Target, a RelE/ParE family toxin from a type II toxin-antitoxin system of an unclassified Butyrivibrio: MDNYQIVMTPRARFELEEAFVAILELSASLDIAENYIDSIKNAVDQLSAFPKRGRIRERGEFAGKGYREIYIKEYTVIYRINEQALQIQIVAIKPSSIK

Starting binder, an antibody Fv: VH: DVKLQESGGGLVQPGGSLKLSCAASGFTFSSYLMSWVRQTPEKRLEWVAYIEDDGGRTYYPDTVKGRFTISRDNAKNTLYLQMNSLKEDTAMYYCARIGTSTPYGFIMDVWGAGTTVTVSS VL: DIQMTQSPSSLSASLGGKVTITCKASQDIVDYLAWYQHKPGKGPRLLIHYASILEPGIPSRFSGSGSGRDYSFSISNLEPEDIATYYCLQTLTGFTFGGGTKLEIK

Co-folded model of the target and the binder:
């Protein structure tokens, strides 16, 4: 049916870059870091067809305002559905250990 | 107890139609995403329909798109599958609840026992 | 489209033994993989989600592991109630089931 456009905030783009650097430093492998980030991007892209796959976020930053979350590897992607714009707005990509 | 119970299966001729129902109890039906999955005579499991909690969006694989319609009546705690233009659709049909309440959700966590649809001349 | 290749299609084992079933995805599915038990006359029963997380009420003799494209499911200390067909399911992009593994106890 109608697919949503994925839009990343500047913060989310920066946090994805930080994730890449963190995985590169940990693994010492460009291939591992690139594949890790591609996996996150692929999972984010699936929100365009299944926007409600993430649970309502009820704790930590963005809690209580209808934001949703999905877990991908060691990261949490926080997003909201903008029905008027037909957009999935990715607002943060944080290590899952951080609230 | 969380329970799903399918009904409405039966024998139907090619080109015919059939409507399946799934009665839900033991949970807040209107808060859950729902789906239909079928098991073919070859024992393969195939997803055939998905519906959002409020009925807003529905999704189908190409094999049934345009022939099957999933719907729900949240006031009656009931999920439906309207099947038209039946052809190679003989299977056991299951309704399934999709859980999203855990951090690792979006998984069919509760299923019914199924109802059999047989398409034959 | 993600394809799931489940092996073996059938297997036979002794009570008290251990079996291992594998699923291979056509691409990285990021641990979005579940394992189901299916017995005749009943709906499939969710055992494991997110590759390794055991569902409440499922005995610890069931386990799952793997990452990327390669996943394994094991049952130790086999009991008669474990006679069933087992399926994997990927949930990263839509829903794709493996072909199933019929377990028999000899």

The site combined a loop running from the target's Ala49 to Arg55, a helical stretch from Ser39 to Gln46, and a strand bearing Tyr71. At the start, the heavy chain packed against the target's Phe50 and Tyr71 and surrounded its Lys52 with acidic side chains, while the light chain met the helix and hydrogen-bonded to Arg53.

Binder residues are marked heavy or light and numbered sequentially along each chain; all other residues belong to the target. Every structure and outcome here was computed, and no affinity was measured. Each step was made on, and compared with, the working design, the best found up to that point.

## Step 1: light Asp31Tyr

Light Asp31Tyr was predicted to leave binding essentially as it was. The aspartate, in CDR-L1, had no steady contact, and the tyrosine only grazed the target's Glu74, apparently too peripheral to matter. It was not kept.

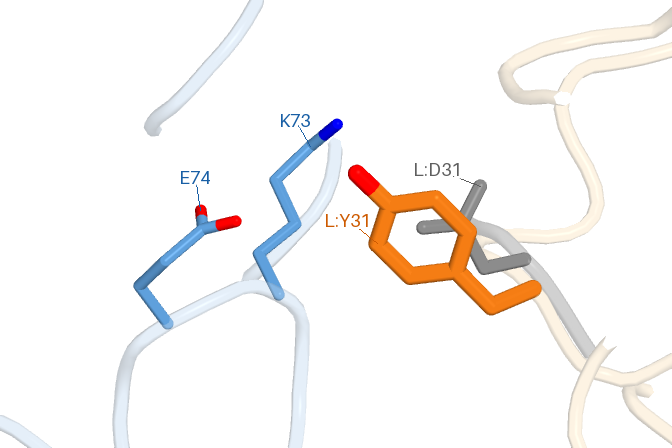
Light Asp31Tyr near Lys73 and Glu74, with the old side chain in gray, the new one in orange and target residues in blue. Here and below, any dashes link polar atoms that lie close in one sampled model; the discussion ignores those that don't recur across predictions.

## Step 2: heavy Tyr104Ile

On this prediction, heavy Tyr104Ile made binding little different. Both side chains packed from CDR-H3 against the target's Tyr71, suggesting that a branched hydrocarbon could stand in for the ring. The tyrosine stayed.

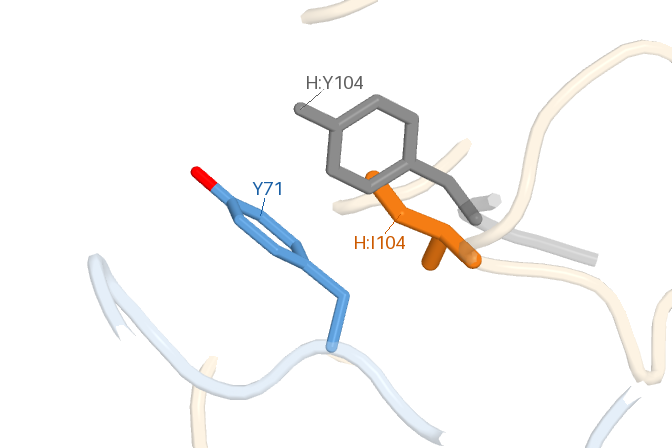
Heavy Tyr104Ile beside the target's Tyr71.

## Step 3: heavy Leu33Phe

Under heavy Leu33Phe, the computed affinity hardly moved. This CDR-H1 position packed on the target's Lys52 either way. Heavy Asp53 and Asp54 lost their salt bridges to that lysine, while the light chain gained packing on Ile70 and Phe50, perhaps in compensation. The leucine was retained.

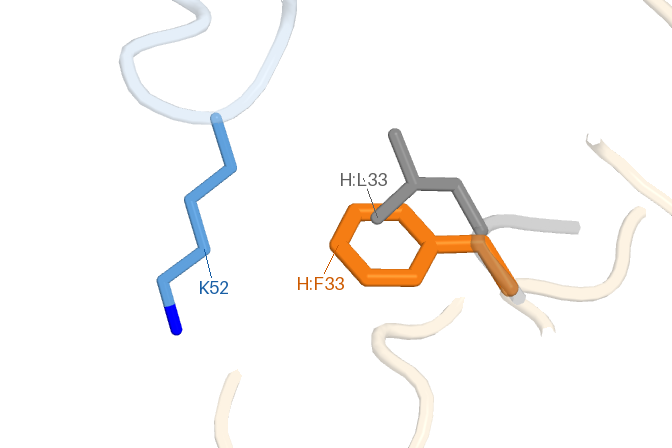
Heavy Leu33Phe beside the target's Lys52.

## Step 4: heavy Tyr50Glu

For the heavy Tyr50Glu variant, predicted affinity declined sharply. The CDR-H2 tyrosine had packed on the target's Phe50; with glutamate, the complex could not be modelled with confidence. A carboxylate was probably a poor partner for that nonpolar ring, and it was discarded.

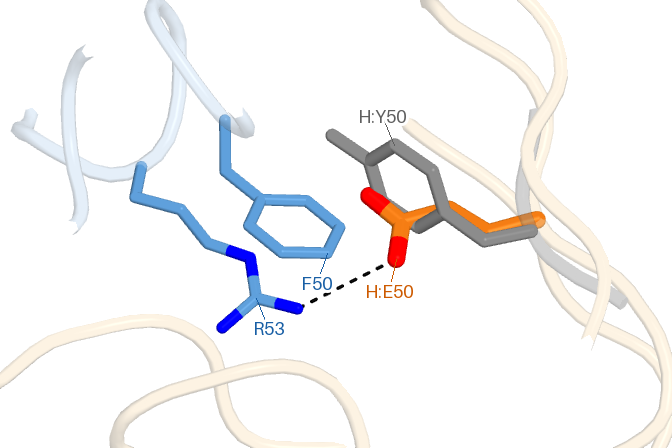
Heavy Tyr50Glu with the target's Phe50 and Arg53.

## Step 5: heavy Thr58Asn

Heavy Thr58Asn left predicted binding about the same. The CDR-H2 threonine had only brushed the target's Met1, and asparagine made no lasting contact, so little seemed to be at stake. The working design was unchanged.

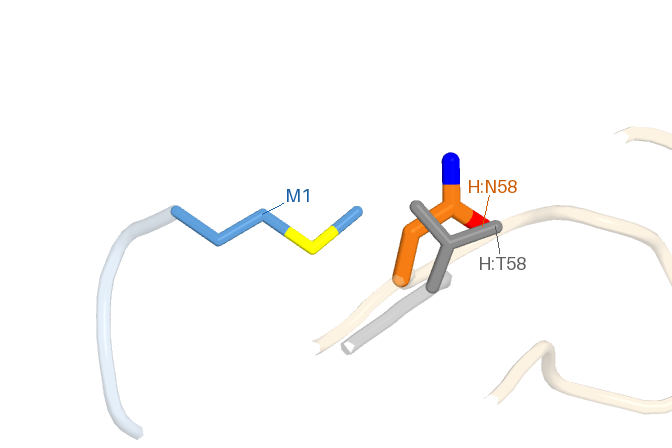
Heavy Thr58Asn near the target's Met1.

## Step 6: heavy Tyr59Trp

Heavy Tyr59Trp made binding stronger in the prediction. The CDR-H2 tyrosine had packed on the target's Ala49 and Phe50 and hydrogen-bonded to the Ala49 backbone. Tryptophan gave up that bond but stayed on Phe50, which framework residue heavy Trp47 now also reached, and heavy Thr100 gained packing on Arg53. Better nonpolar enclosure of Phe50 plausibly outweighed the lost bond. The variant became the working design.

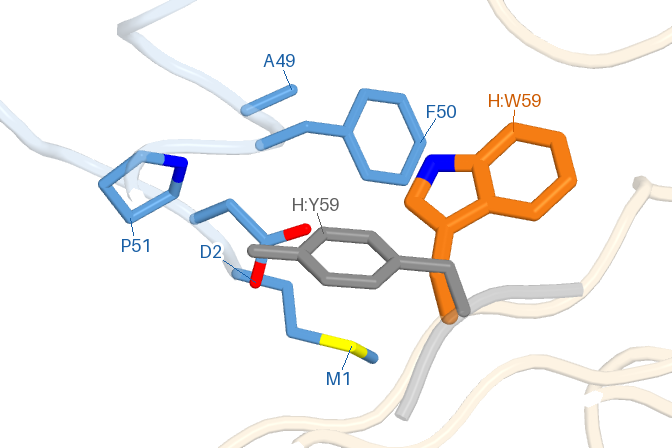
Heavy Tyr59Trp with the target's Met1, Asp2, Ala49, Phe50 and Pro51.

## Step 7: heavy Tyr50Arg

Under heavy Tyr50Arg, the computed affinity fell steeply. Packing on the target's Phe50 again gave way to a model with no reliable placement. Since both charges had fared badly, loss of the tyrosine seemed more important than the sign of the charge. The substitution was dropped.

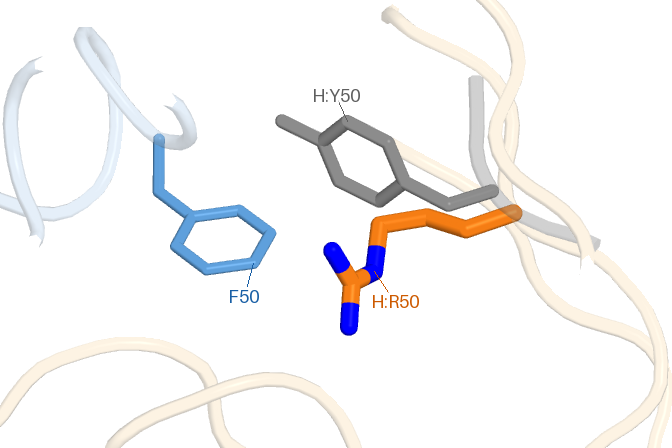
Heavy Tyr50Arg with the target's Phe50.

## Step 8: heavy Glu52Asp

With heavy Glu52Asp, predicted affinity declined. The CDR-H2 glutamate had both packed on the target's Lys52 and formed a salt bridge with it. Aspartate kept only the packing, probably because it was one methylene shorter, and heavy Thr100 lost its contact with Arg53. Glutamate was retained.

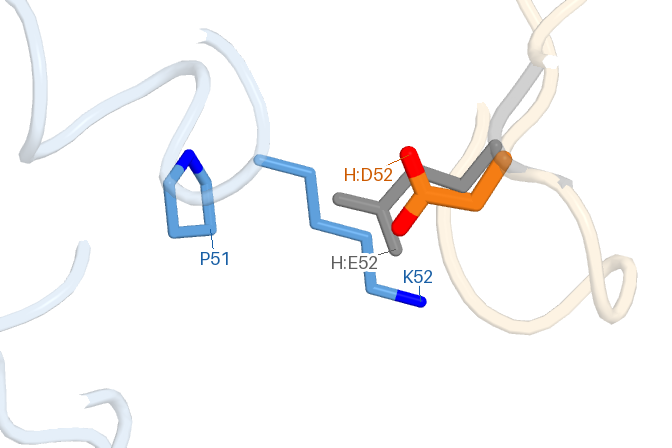
Heavy Glu52Asp beside the target's Pro51 and Lys52.

## Step 9: heavy Glu52Tyr

Heavy Glu52Tyr greatly weakened predicted binding. The tyrosine hydrogen-bonded to the target's Tyr4 and Glu83 and packed on Pro51 and Lys52, but could not form a salt bridge. Heavy Asp54 also lost its bridge to Lys52, and heavy Trp47 left Phe50. The new contacts apparently could not repay this disturbance, and the variant was set aside.

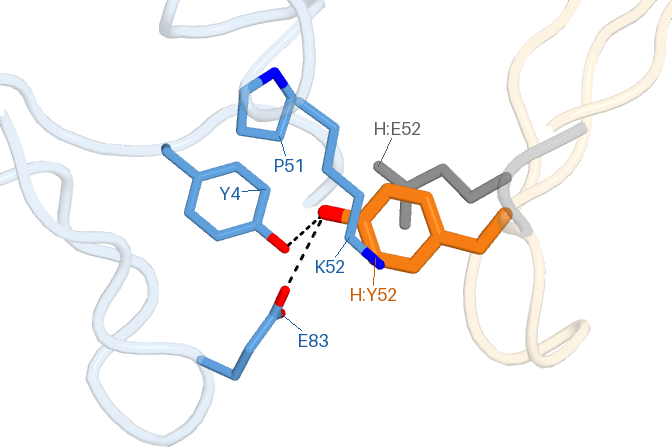
Heavy Glu52Tyr among the target's Tyr4, Pro51, Lys52 and Glu83.

## Step 10: heavy Pro103Ala

On this prediction, heavy Pro103Ala made binding stronger. Like the proline, alanine packed on the target's Arg55 and Tyr71 and shared a backbone-to-backbone hydrogen bond with Tyr71. It also reached Glu69, although heavy Thr100 lost its packing on Arg53. Removing the proline ring may have let CDR-H3 settle more closely against the strand. The alanine was carried forward.

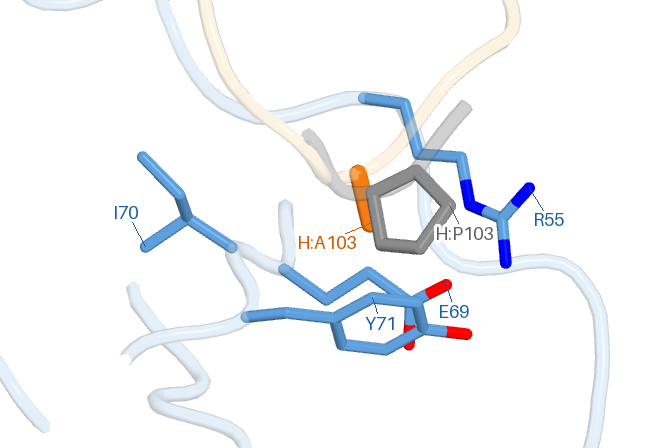
Heavy Pro103Ala with the target's Arg55, Glu69, Ile70 and Tyr71.

## Step 11: heavy Trp59Ile

Under heavy Trp59Ile, the modelled affinity barely shifted. Tryptophan had by then been packing on the target's Met1 and Phe50, and isoleucine kept only Phe50, suggesting that nonpolar contact there mattered more than ring size. Elsewhere, light Tyr32 gained packing on Arg53 and Ile70, while light Asp28 and light Tyr50 lost hydrogen bonds to Asn42 and Lys73, respectively. Tryptophan stayed.

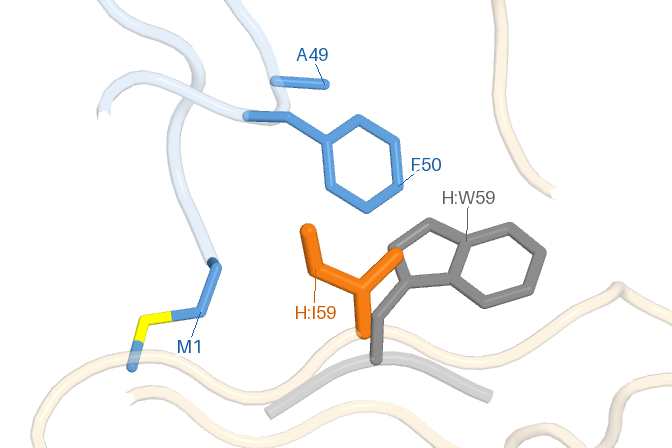
Heavy Trp59Ile with the target's Met1, Ala49 and Phe50.

## Step 12: heavy Tyr50Asp

For the heavy Tyr50Asp variant, expected affinity dropped far below that of the working design. No dependable arrangement of the complex emerged. Like the other charged replacements, aspartate presumably could not reproduce the tyrosine's packing on the target's Phe50, and it was discarded.

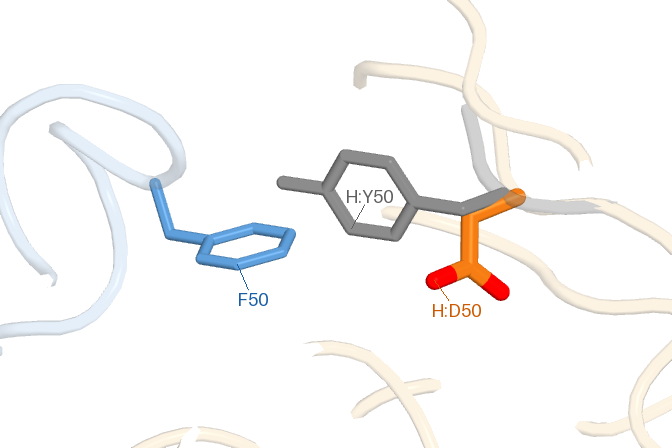
Heavy Tyr50Asp with the target's Phe50.

## Step 13: light Tyr50Phe

Light Tyr50Phe markedly weakened computed binding. The CDR-L2 tyrosine had hydrogen-bonded to the backbone of the target's Lys73; phenylalanine, lacking the hydroxyl, merely skimmed Tyr71. Light Asp28 also lost its bond to Asn42. Both bonds had vanished harmlessly in step 11, however, so these contacts did not fully explain the decline. Tyrosine was kept.

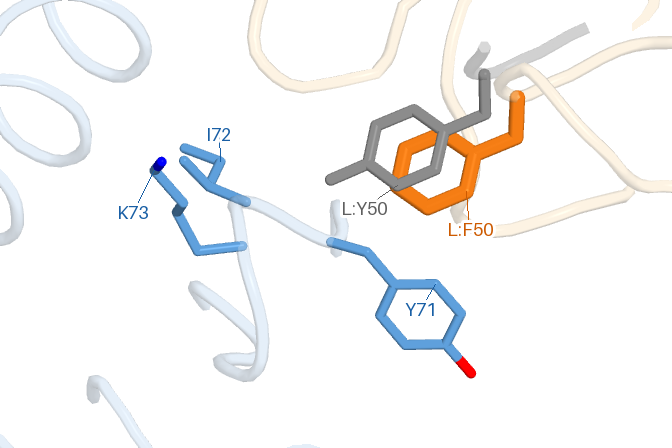
Light Tyr50Phe near the target's Tyr71, Ile72 and Lys73.

## Step 14: heavy Gly99Asn, heavy Phe106Gln and light Gly94Lys

Together, heavy Gly99Asn, heavy Phe106Gln and light Gly94Lys made predicted binding stronger. In CDR-H3, heavy position 99 had no steady contact before or after, and heavy Gln106 preserved the phenylalanine's packing on the target's Phe50 and Arg53. In CDR-L3, light Lys94 packed on Phe50, which glycine had scarcely reached; the methylenes of a lysine can supply such nonpolar surface.

Heavy Arg57 traded bonds to the Asp2 and Ala49 backbones for a hydrogen bond to Tyr4 and a salt bridge with Glu83, though it came close to the like charge of Lys52. Heavy Glu52 lost its salt bridge. No single substitution could be credited, and all three entered the working design.

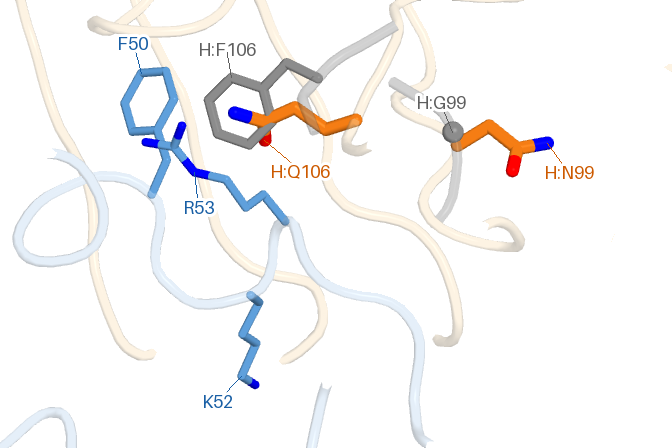
Heavy Phe106Gln and heavy Gly99Asn with the target's Phe50, Lys52 and Arg53.

## Step 15: heavy Thr102Trp

Under heavy Thr102Trp, the predicted affinity moved far downward. Both residues made only marginal contact with the target's Arg55, so the contacts offered no explanation, although the bulky ring may have strained CDR-H3. Threonine was retained.

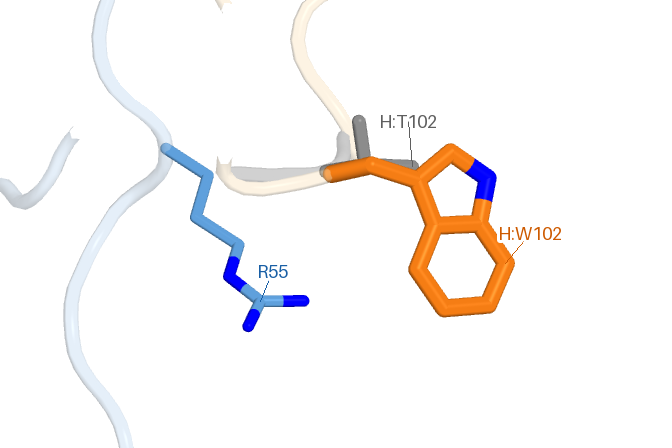
Heavy Thr102Trp near the target's Arg55.

## Step 16: heavy Asp53Trp

For the heavy Asp53Trp variant, computed affinity declined steeply. This CDR-H2 position exchanged a salt bridge with the target's Lys52 for packing on Lys52 and Arg68. Heavy Asp54 lost its bridge too, and light Thr93 its hydrogen bond to Gln46. Heavy Glu52 regained its bridge but lay near the like-charged Glu83. Because the aspartate bridges had been lost without penalty in step 3, the ring's bulk probably contributed alongside the missing charge. The substitution was not adopted.

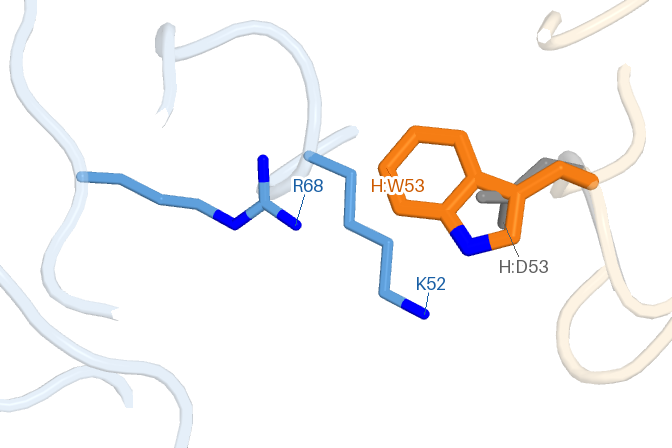
Heavy Asp53Trp beside the target's Lys52 and Arg68.

## Step 17: light Tyr32Thr

Light Tyr32Thr left modelled binding much as it was. The CDR-L1 tyrosine had hydrogen-bonded to the backbone of the target's Tyr71, whereas the shorter threonine made no steady contact. That bond appeared dispensable, but with nothing gained the tyrosine stayed.

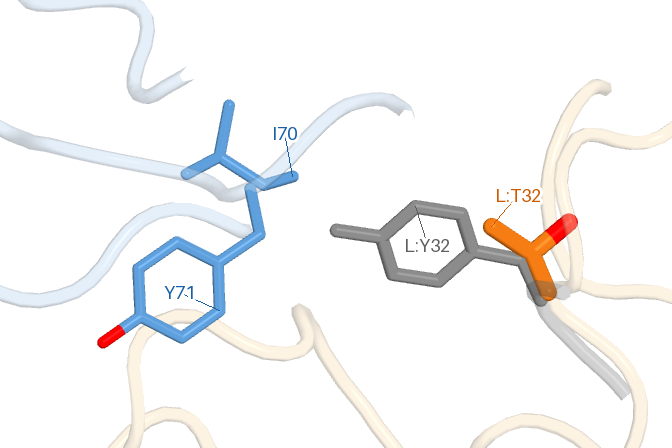
Light Tyr32Thr near the target's Ile70 and Tyr71.

## Step 18: heavy Tyr50Leu

On this prediction, heavy Tyr50Leu made binding much weaker. Leucine still packed on the target's Phe50, so nonpolar contact alone was evidently insufficient. Taken with the charged variants, this suggested a need for the tyrosine's flat ring, its hydroxyl, or both. Leucine was not kept.

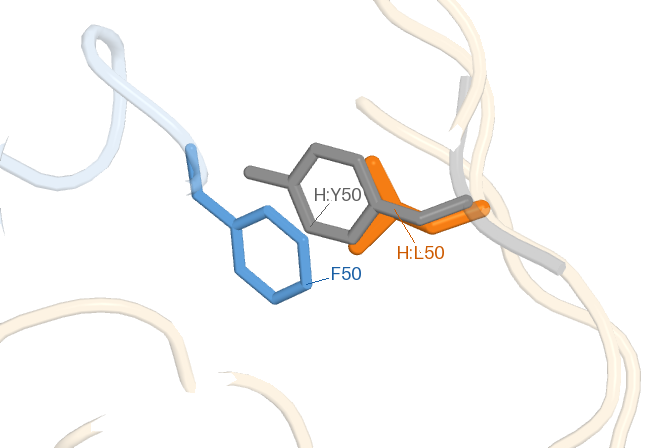
Heavy Tyr50Leu beside the target's Phe50.

## The resulting design and its site

The best design was that of step 14, carrying heavy Tyr59Trp, Gly99Asn, Pro103Ala and Phe106Gln, and light Gly94Lys. Its interface was confidently modelled, and its predicted binding was far stronger than at the start.

Final sequence: VH: DVKLQESGGGLVQPGGSLKLSCAASGFTFSSYLMSWVRQTPEKRLEWVAYIEDDGGRTWYPDTVKGRFTISRDNAKNTLYLQMNSLKEDTAMYYCARINTSTAYGQIMDVWGAGTTVTVSS VL: DIQMTQSPSSLSASLGGKVTITCKASQDIVDYLAWYQHKPGKGPRLLIHYASILEPGIPSRFSGSGSGRDYSFSISNLEPEDIATYYCLQTLTKFTFGGGTKLEIK

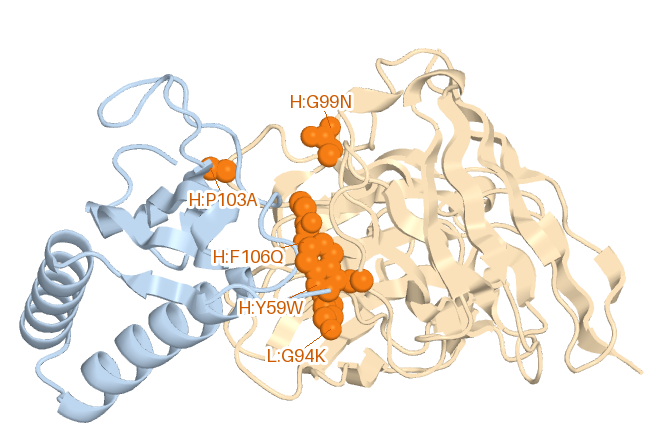
The final complex, with the target in pale blue, the binder in pale orange and side chains differing from the start as orange spheres.

The predictions favored enclosing the target's Phe50, finally surrounded by heavy Trp47, Tyr50, Trp59 and Gln106 and light Lys94 and Phe95. Heavy position 50 needed tyrosine among the residues tried, whereas heavy 59 accepted tryptophan or isoleucine. Around the target's Lys52, they favored an acidic rim, with glutamate at heavy 52 and aspartate at heavy 53, even though no single salt bridge proved indispensable. Against Tyr71, they preferred alanine to proline at heavy 103, with its backbone hydrogen bond intact, and allowed tyrosine or isoleucine at heavy 104. Light Leu92 and Thr93, never varied, held the helix around Gln46.

The predictions argued against a charged residue or leucine at heavy 50, a shorter acid at heavy 52, bulky aromatics at heavy 52, 53 and 102, and removal of the hydroxyl from light Tyr50.